# Editing a minibinder against a Pseudobdellovibrionaceae translational machinery protein

The target was a translational machinery protein from Pseudobdellovibrionaceae.

Target sequence: MKNVIVWLDSKEAFVFALKTTGTEKLHLKKESINHHRRHKKDIHVDSNAEHYYHELALRLNGTDRLLLLGPGLSKTHFKNYLETHDANGLAKKIIAVVSLEHVTENQILAAGHKCFKEYDLFHDSI

Starting binder: SPPFERAAARLARFFKKNKSLKEKDLDHKAFEKILALQQEYGLSDDQAEELLAFYKILKKAAQ

A model of the two together, with the target as the first chain:
């Protein structure tokens, strides 16, 4: 069972893969496109956001249960991205999308462990 | 406890609004709603577990 926590905002994502031997960590930053090379139609497409979500989704391949955390709308936008671009059913692995402000790594891990514990309790009681 | 009672009322309204969903989809949305209500009303983990139990009662009553 591969449980993964992602905390993200519009600029960066922190990925924590929870294992019995410890936590694997990854930090992904949103890349910028060089505006001097842009075509005139770029104003109608947020290609930076789609590239960011695409790269994040590639790093989540093989996830069994996915928890999305963050302070703003990016966690919801990423869920929507997965629902519309999802190969291999990653969107269906999302157990919850939960608000979490900018906090420390330990606070993100604590929130994630709590959410996975509550998810297990929910399924045991229904 | 007014915070818990308000959260439970919100969950009941949520259930009534969404009871036509397939059970699996309803269960998923209910779990997210309970987490959101716990956060909004500052509920303890024990109170969130009470909301989970209340959701089970709502489902059984609707059968």
């Amino acid at each position: 069972m591969k449980n993964v926590i992602v905390w993200l905002d519009s600029k960066e994502a922190f990925v924590f893969a929870l294992k019995t031997t410890g936590t694997e960590k990854l930090h992904l930053k949103k890349e910028s496109i060089n505006h001097h090379r842009r075509h005139k139609k770029d104003i109608h497409v947020d290609s930076n956001a789609e590239h960011y979500y695409h790269e994040l989704a590639l790093r989540l391949n093989g996830t069994d249960r996915l928890l999305l955390l963050g302070p703003g709308l990016s966690k919801t936008h990423f869920k929507n991205y997965l629902e519309t671009h999802d190969a291999n059913g990653l969107a269906k692995k999302i157990i919850a999308v939960v608000s979490l402000e900018h906090v420390t790594e330990n606070q993100i891990l604590a929130a994630g462990h709590k959410c996975f514990k509550e998810y297990d309790l929910f399924h045991d009681s229904i | 406890s007014p915070p818990f009672e308000r959260a439970a009322a919100r969950l009941a309204r949520f259930f009534k609004k969404n009871k036509s969903l397939k059970e699996k989809d309803l269960d998923h949305k209910a779990f997210e709603k309970i987490l959101a209500l716990q956060q909004e009303y500052g509920l303890s983990d024990d109170q969130a577990e009470e909301l989970l139990a209340f959701y089970k009662i709502l489902k059984k009553a609707a059968q």

All structures and effects on binding described here came from computational prediction, with nothing measured at the bench.

## Positions along binder helices 2 and 3

The L35F variant's predicted binding underperformed the starting design, the first baseline. The edit put an aromatic ring in place of a leucine on helix 2. Neither binder could be placed reliably on the target, so no contact explained the loss.

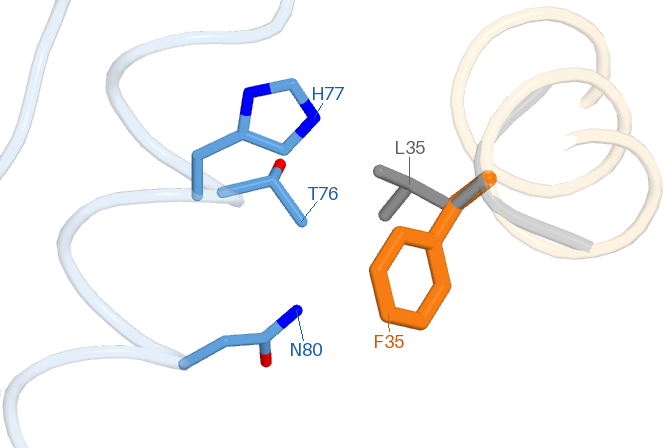
L35F near target T76, H77 and N80, with the old binder laid onto the new pose, the old side chain gray, the new one orange and target residues blue. Each close-up shows one of several predicted models, with close polar atoms joined by dashes; a bond that most other predictions lack is treated as absent in the text.

There was reason to expect that K59E made binding weaker. It reversed a charge on helix 3, and the binder's position stayed uncertain.

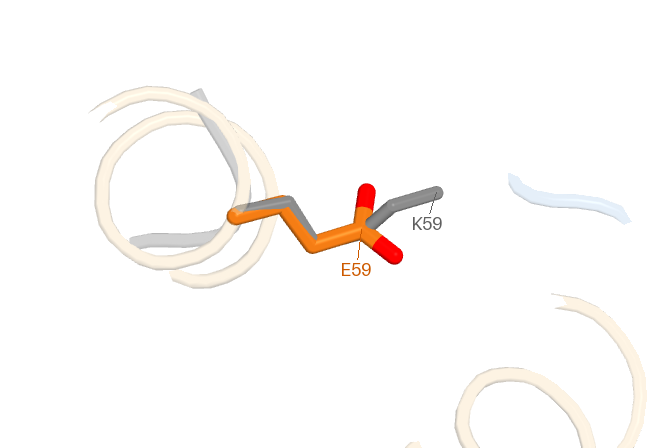
K59E, old binder overlaid on the new pose, with no target residue close enough to draw.

The K56T variant showed reduced predicted binding. A long, positive side chain on helix 3 became short and neutral, again without a dependable pose.

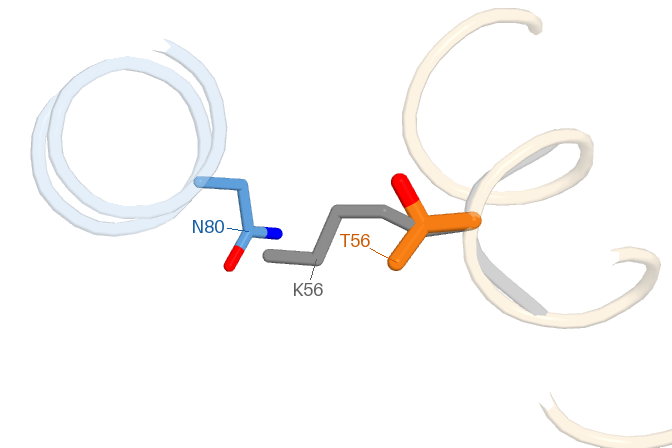
K56T near target N80, old binder overlaid on the new pose.

With D27E/E49N/K59L, the modelled complex seemed more loosely bound. These edits lengthened an acid on helix 2 and removed two charges from helix 3, and their effects could not be separated.

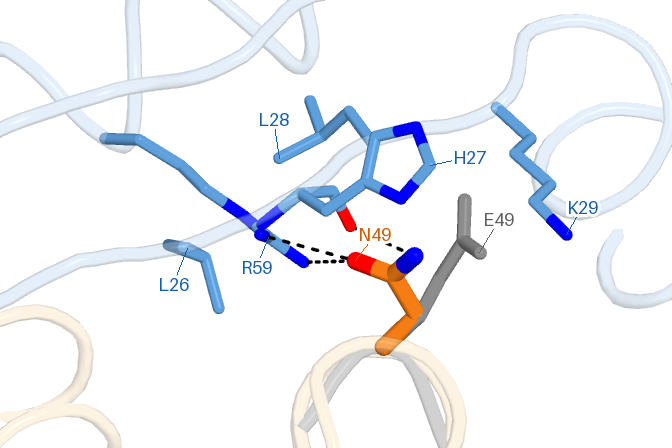
E49N near target L26, H27, L28, K29 and R59, overlaid in the new pose.

The L35W variant fell short of the baseline in predicted binding. Tryptophan offered more nonpolar surface than leucine, but no defined interface emerged.

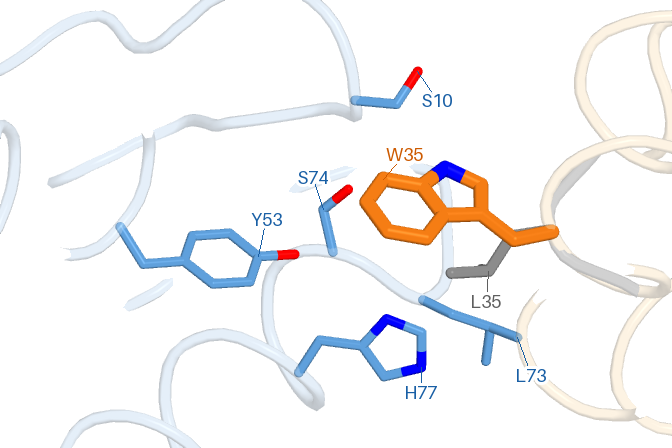
L35W near target S10, Y53, L73, S74 and H77, overlaid in the new pose.

E32W/D45T/Y55F was expected to weaken binding. Helix 2 traded an acid for a large ring, while helix 3 lost an acid and a phenolic hydroxyl. This greasier binder still had no clear placement.

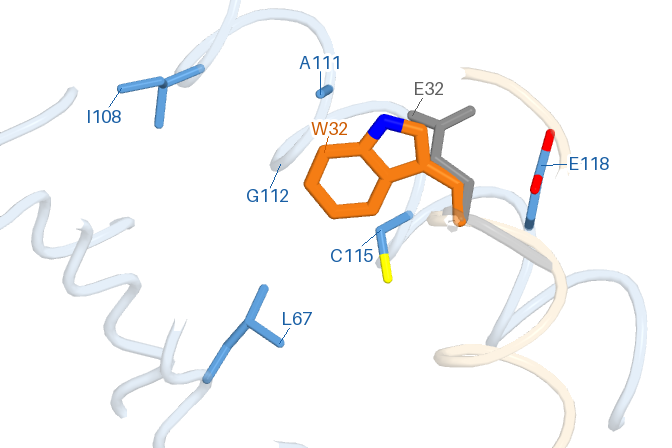
E32W near target L67, I108, C115 and E118, overlaid in the new pose.

The D45R variant showed poorer computed binding. It turned a helix 3 charge from negative to positive, but the poses were too uncertain to identify a partner for either residue.

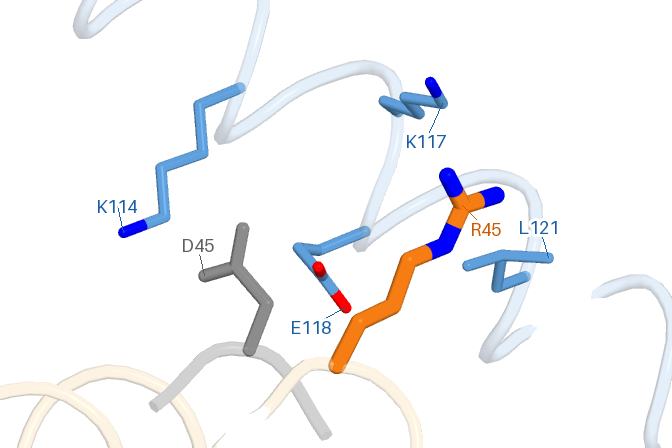
D45R near target K114, K117, E118 and L121.

With E32K/L35I/Q38L, the predicted complex seemed less tightly held. Helix 2 took a charge reversal, a beta-branched side chain and a polar-to-nonpolar swap together, with no trustworthy contacts to assign blame.

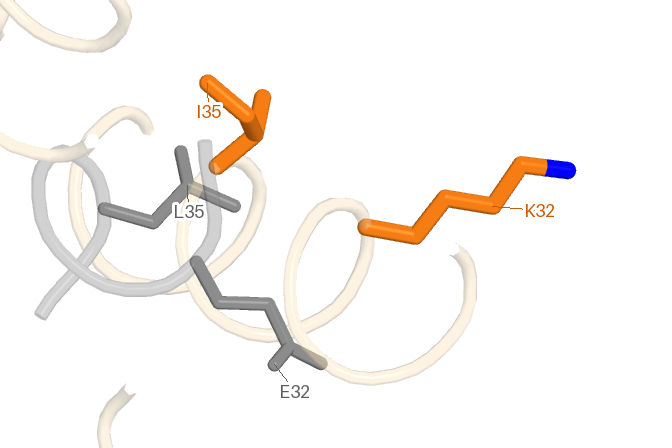
E32K and L35I, overlaid in the new pose, with no target residue close enough to draw.

E32K alone underperformed the baseline in modelled binding. The charge reversal was therefore unfavorable by itself, although the unresolved pose gave no reason why.

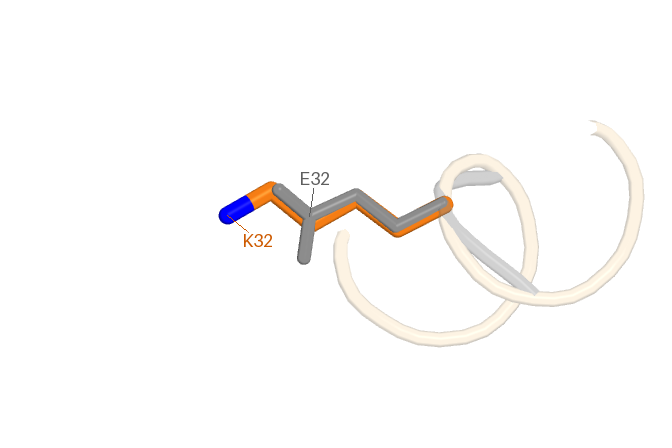
E32K, overlaid in the new pose, with no target residue in drawing range.

There was reason to expect weaker binding from K56I. Like threonine, isoleucine removed this helix 3 charge and branched close to the backbone. Either feature might have mattered, but the binding geometry remained unsettled.

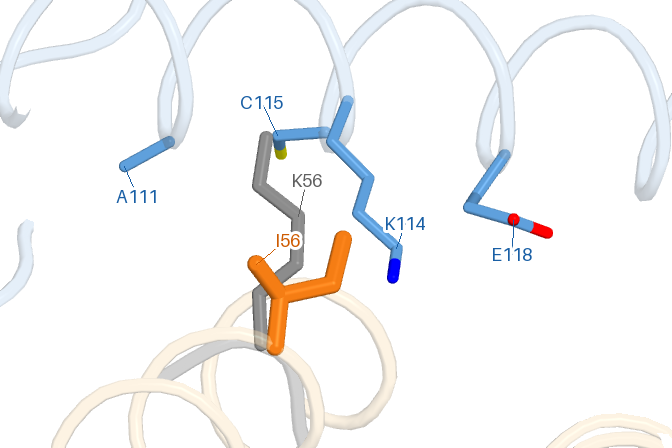
K56I near target A111, K114, C115 and E118, overlaid in the new pose.

The H28Q/E32V/Q38Y variant showed reduced binding in the prediction. It placed an amide, a small hydrophobe and an aromatic ring along helix 2 without producing a credible pose. The starting design remained the baseline.

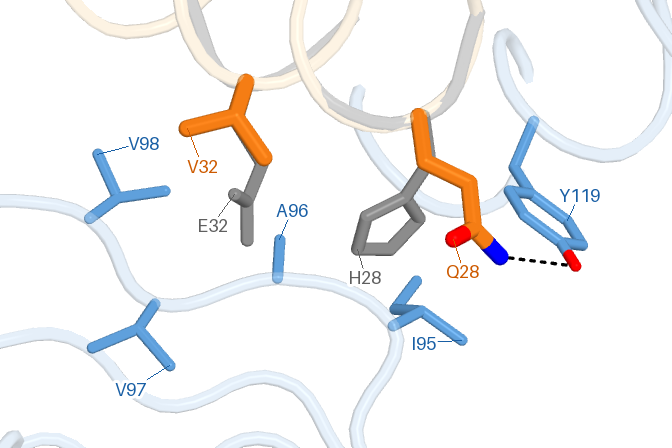
E32V and H28Q near target I95, A96, V97, V98 and Y119, overlaid in the new pose.

With Q39H/E49V/L52F, the modelled complex seemed far more tightly bound. The previously unplaced binder now had a defined site. On helix 3, F52 lay against target E118, L121 and F122, while V49 only grazed target L121. H39, on helix 2, made no consistent contact.

A phenyl ring suits a helical patch bearing leucine and phenylalanine, so L52F was the likeliest contributor, though no variant isolated it. All three edits were carried forward as the new baseline.

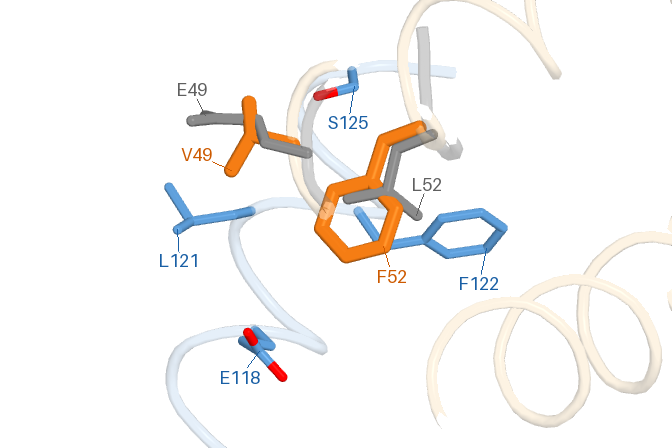
L52F and E49V near target E118, L121, F122 and S125.

## Binder helix 2 against the target's strand and helix

The H28Q variant's predicted binding outperformed the baseline. Histidine had rested against target I95, whereas glutamine hydrogen-bonded to the backbone of target I94, in the loop leading into the strand. Its flexible amide may have reached that backbone more easily than a rigid ring could. Binder L35 also gained contact with target E118, so the benefit was not necessarily all local. The edit, seen earlier in a losing combination, was kept.

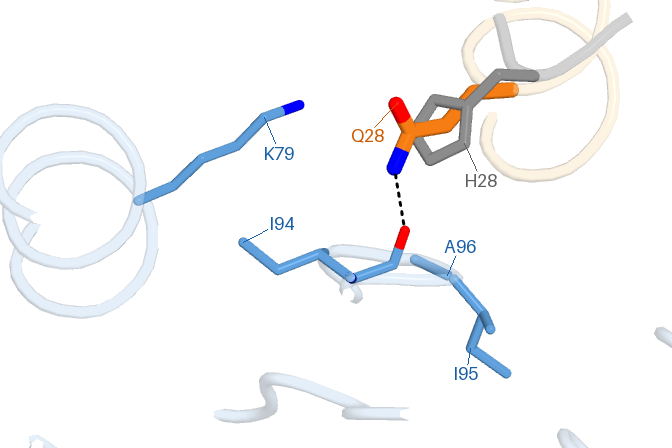
H28Q near target K79, I94, I95 and A96.

There was reason to expect that Q38K made binding stronger. Glutamine had only brushed target K114 and E118. Lysine formed a salt bridge with that glutamate, while also bringing its charge near the positive target K114. The attraction apparently outweighed the repulsion, and Q38K joined the baseline.

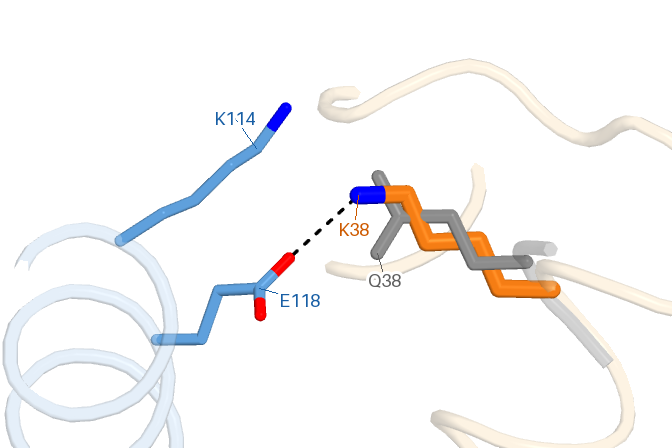
Q38K near target K114 and E118.

The L35V variant showed reduced predicted binding. Leucine had leaned on target E118, but the shorter valine met target A96 instead. Neighboring contacts shifted too: binder F31 and E32 lost target A96, and binder D27 lost target F122.

In exchange, binder F31 reached target I95, binder I34 reached target F122, and binder E32 formed a salt bridge with target K79. Those gains evidently did not compensate, and leucine stayed.

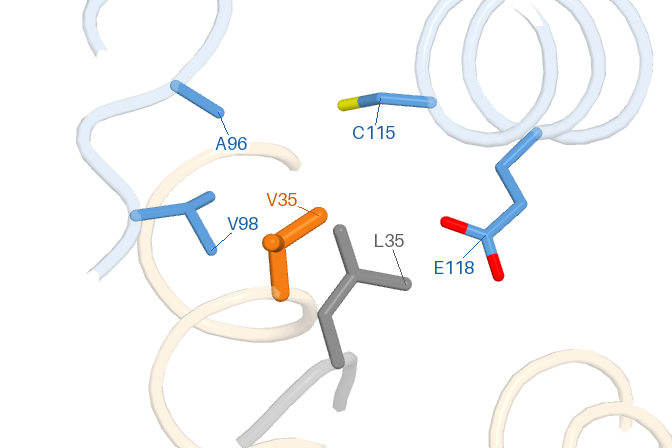
L35V near target A96, V98, C115 and E118.

With L35F, now made on the current baseline, the modelled complex seemed far more loosely bound. The ring touched target A96, V98 and C115 but gave up leucine's contact with target E118. As with valine, binder F31 and E32 left target A96 and binder D27 left target F122, while binder F31 gained target I95 and binder I34 gained target F122.

A smaller and a larger side chain had thus caused much the same rearrangement. This suggested that leucine's shape let helix 2 sit favorably, and that extra local contact was a poor trade for disturbing it. The edit was dropped.

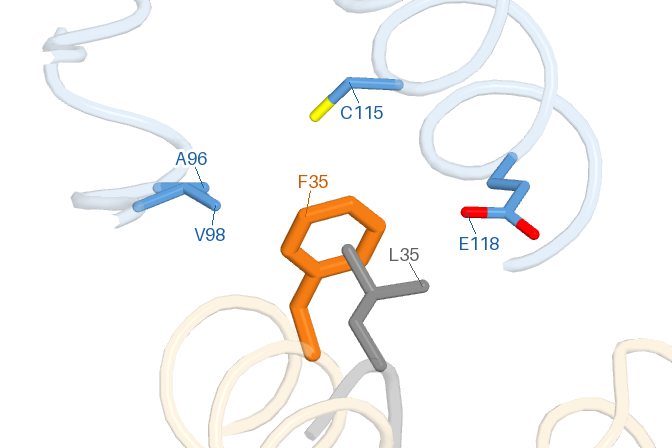
L35F near target A96, V98, C115 and E118.

## Around the target's C-terminal helix and tail

The K56R variant's predicted binding roughly paralleled the baseline. On helix 3, lysine and arginine both lay against target I126, presumably through their long aliphatic stems. Neither formed a salt bridge, which may be why the different charged tip mattered little. Lysine was retained.

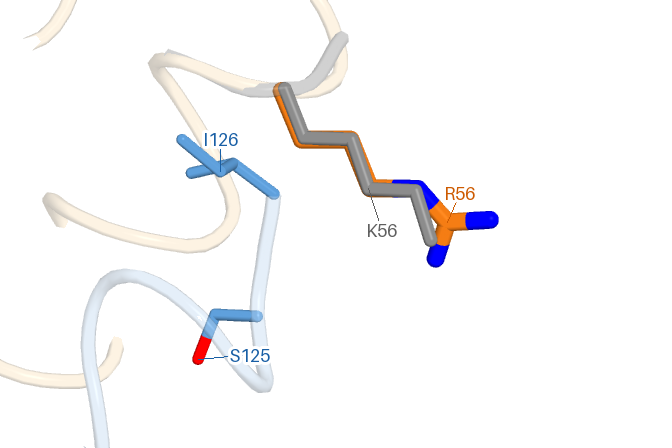
K56R near target S125 and I126.

F31G/E32P/L35E was expected to make binding much weaker. In the baseline, binder F31 had nestled among target A96, C115, E118, Y119 and F122. Binder E32 had touched target A96 and hydrogen-bonded to the backbone of target V97, and binder L35 had rested on target E118. After the edits, the binder could no longer be placed reliably.

Glycine removed the ring, both glycine and proline tend to destabilize helices, and the new glutamate could have repelled target E118. Any of these might have contributed, and none of the edits was kept.

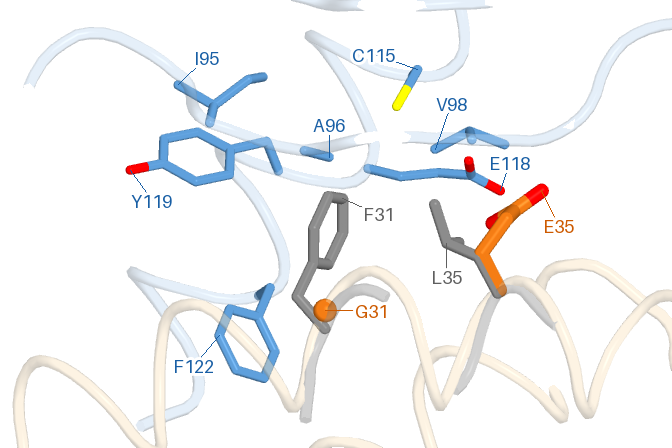
F31G and L35E near target A96, C115, E118, Y119 and F122, with the variant laid onto the earlier design's pose.

## The whole interface

The best design carried H28Q/Q38K/Q39H/E49V/L52F. It had a confidently modelled interface and far better predicted binding than the start.

Final binder: SPPFERAAARLARFFKKNKSLKEKDLDQKAFEKILALKHEYGLSDDQAVELFAFYKILKKAAQ

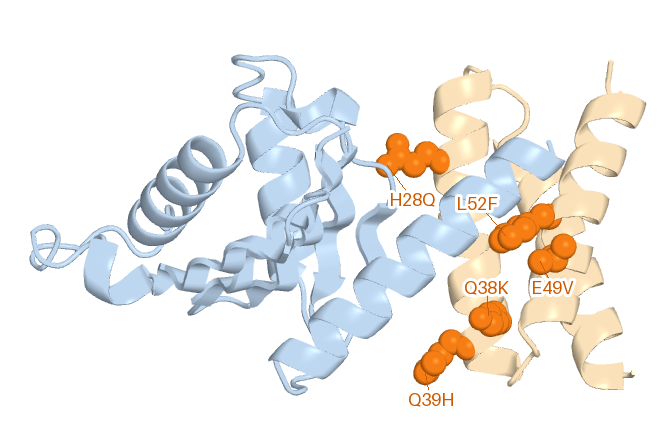
The final complex, with the target pale blue, the binder pale orange and side chains that differ from the start as orange spheres.

The predictions favored an aromatic center, with binder F31 spanning the target's strand and helix, and binder F52 covering target L121 and F122. Around it, binder D27 and Y55 lay against target F122 and I126. Lysine or arginine served about equally at binder position 56, beside target I126. The roles of binder D27, F31, F52 and Y55 rested on contacts and combined edits, since none was changed alone.

At the edges, the predictions favored polar side chains with specific partners. Binder Q28 and E32 hydrogen-bonded to the target backbone at I94 and V97, respectively. Positive binder K38 paired with target E118, and negative binder D45 with target K114, although each also sat near a like charge.

Leucine was favored at binder position 35 over both valine and phenylalanine. The predictions also argued against combining glycine, proline and a new acid on the contact face of helix 2. Charge reversals at binder positions 32 and 45 and beta-branched residues at 56 were disfavored too, though these were tried only before the binder had a defined pose.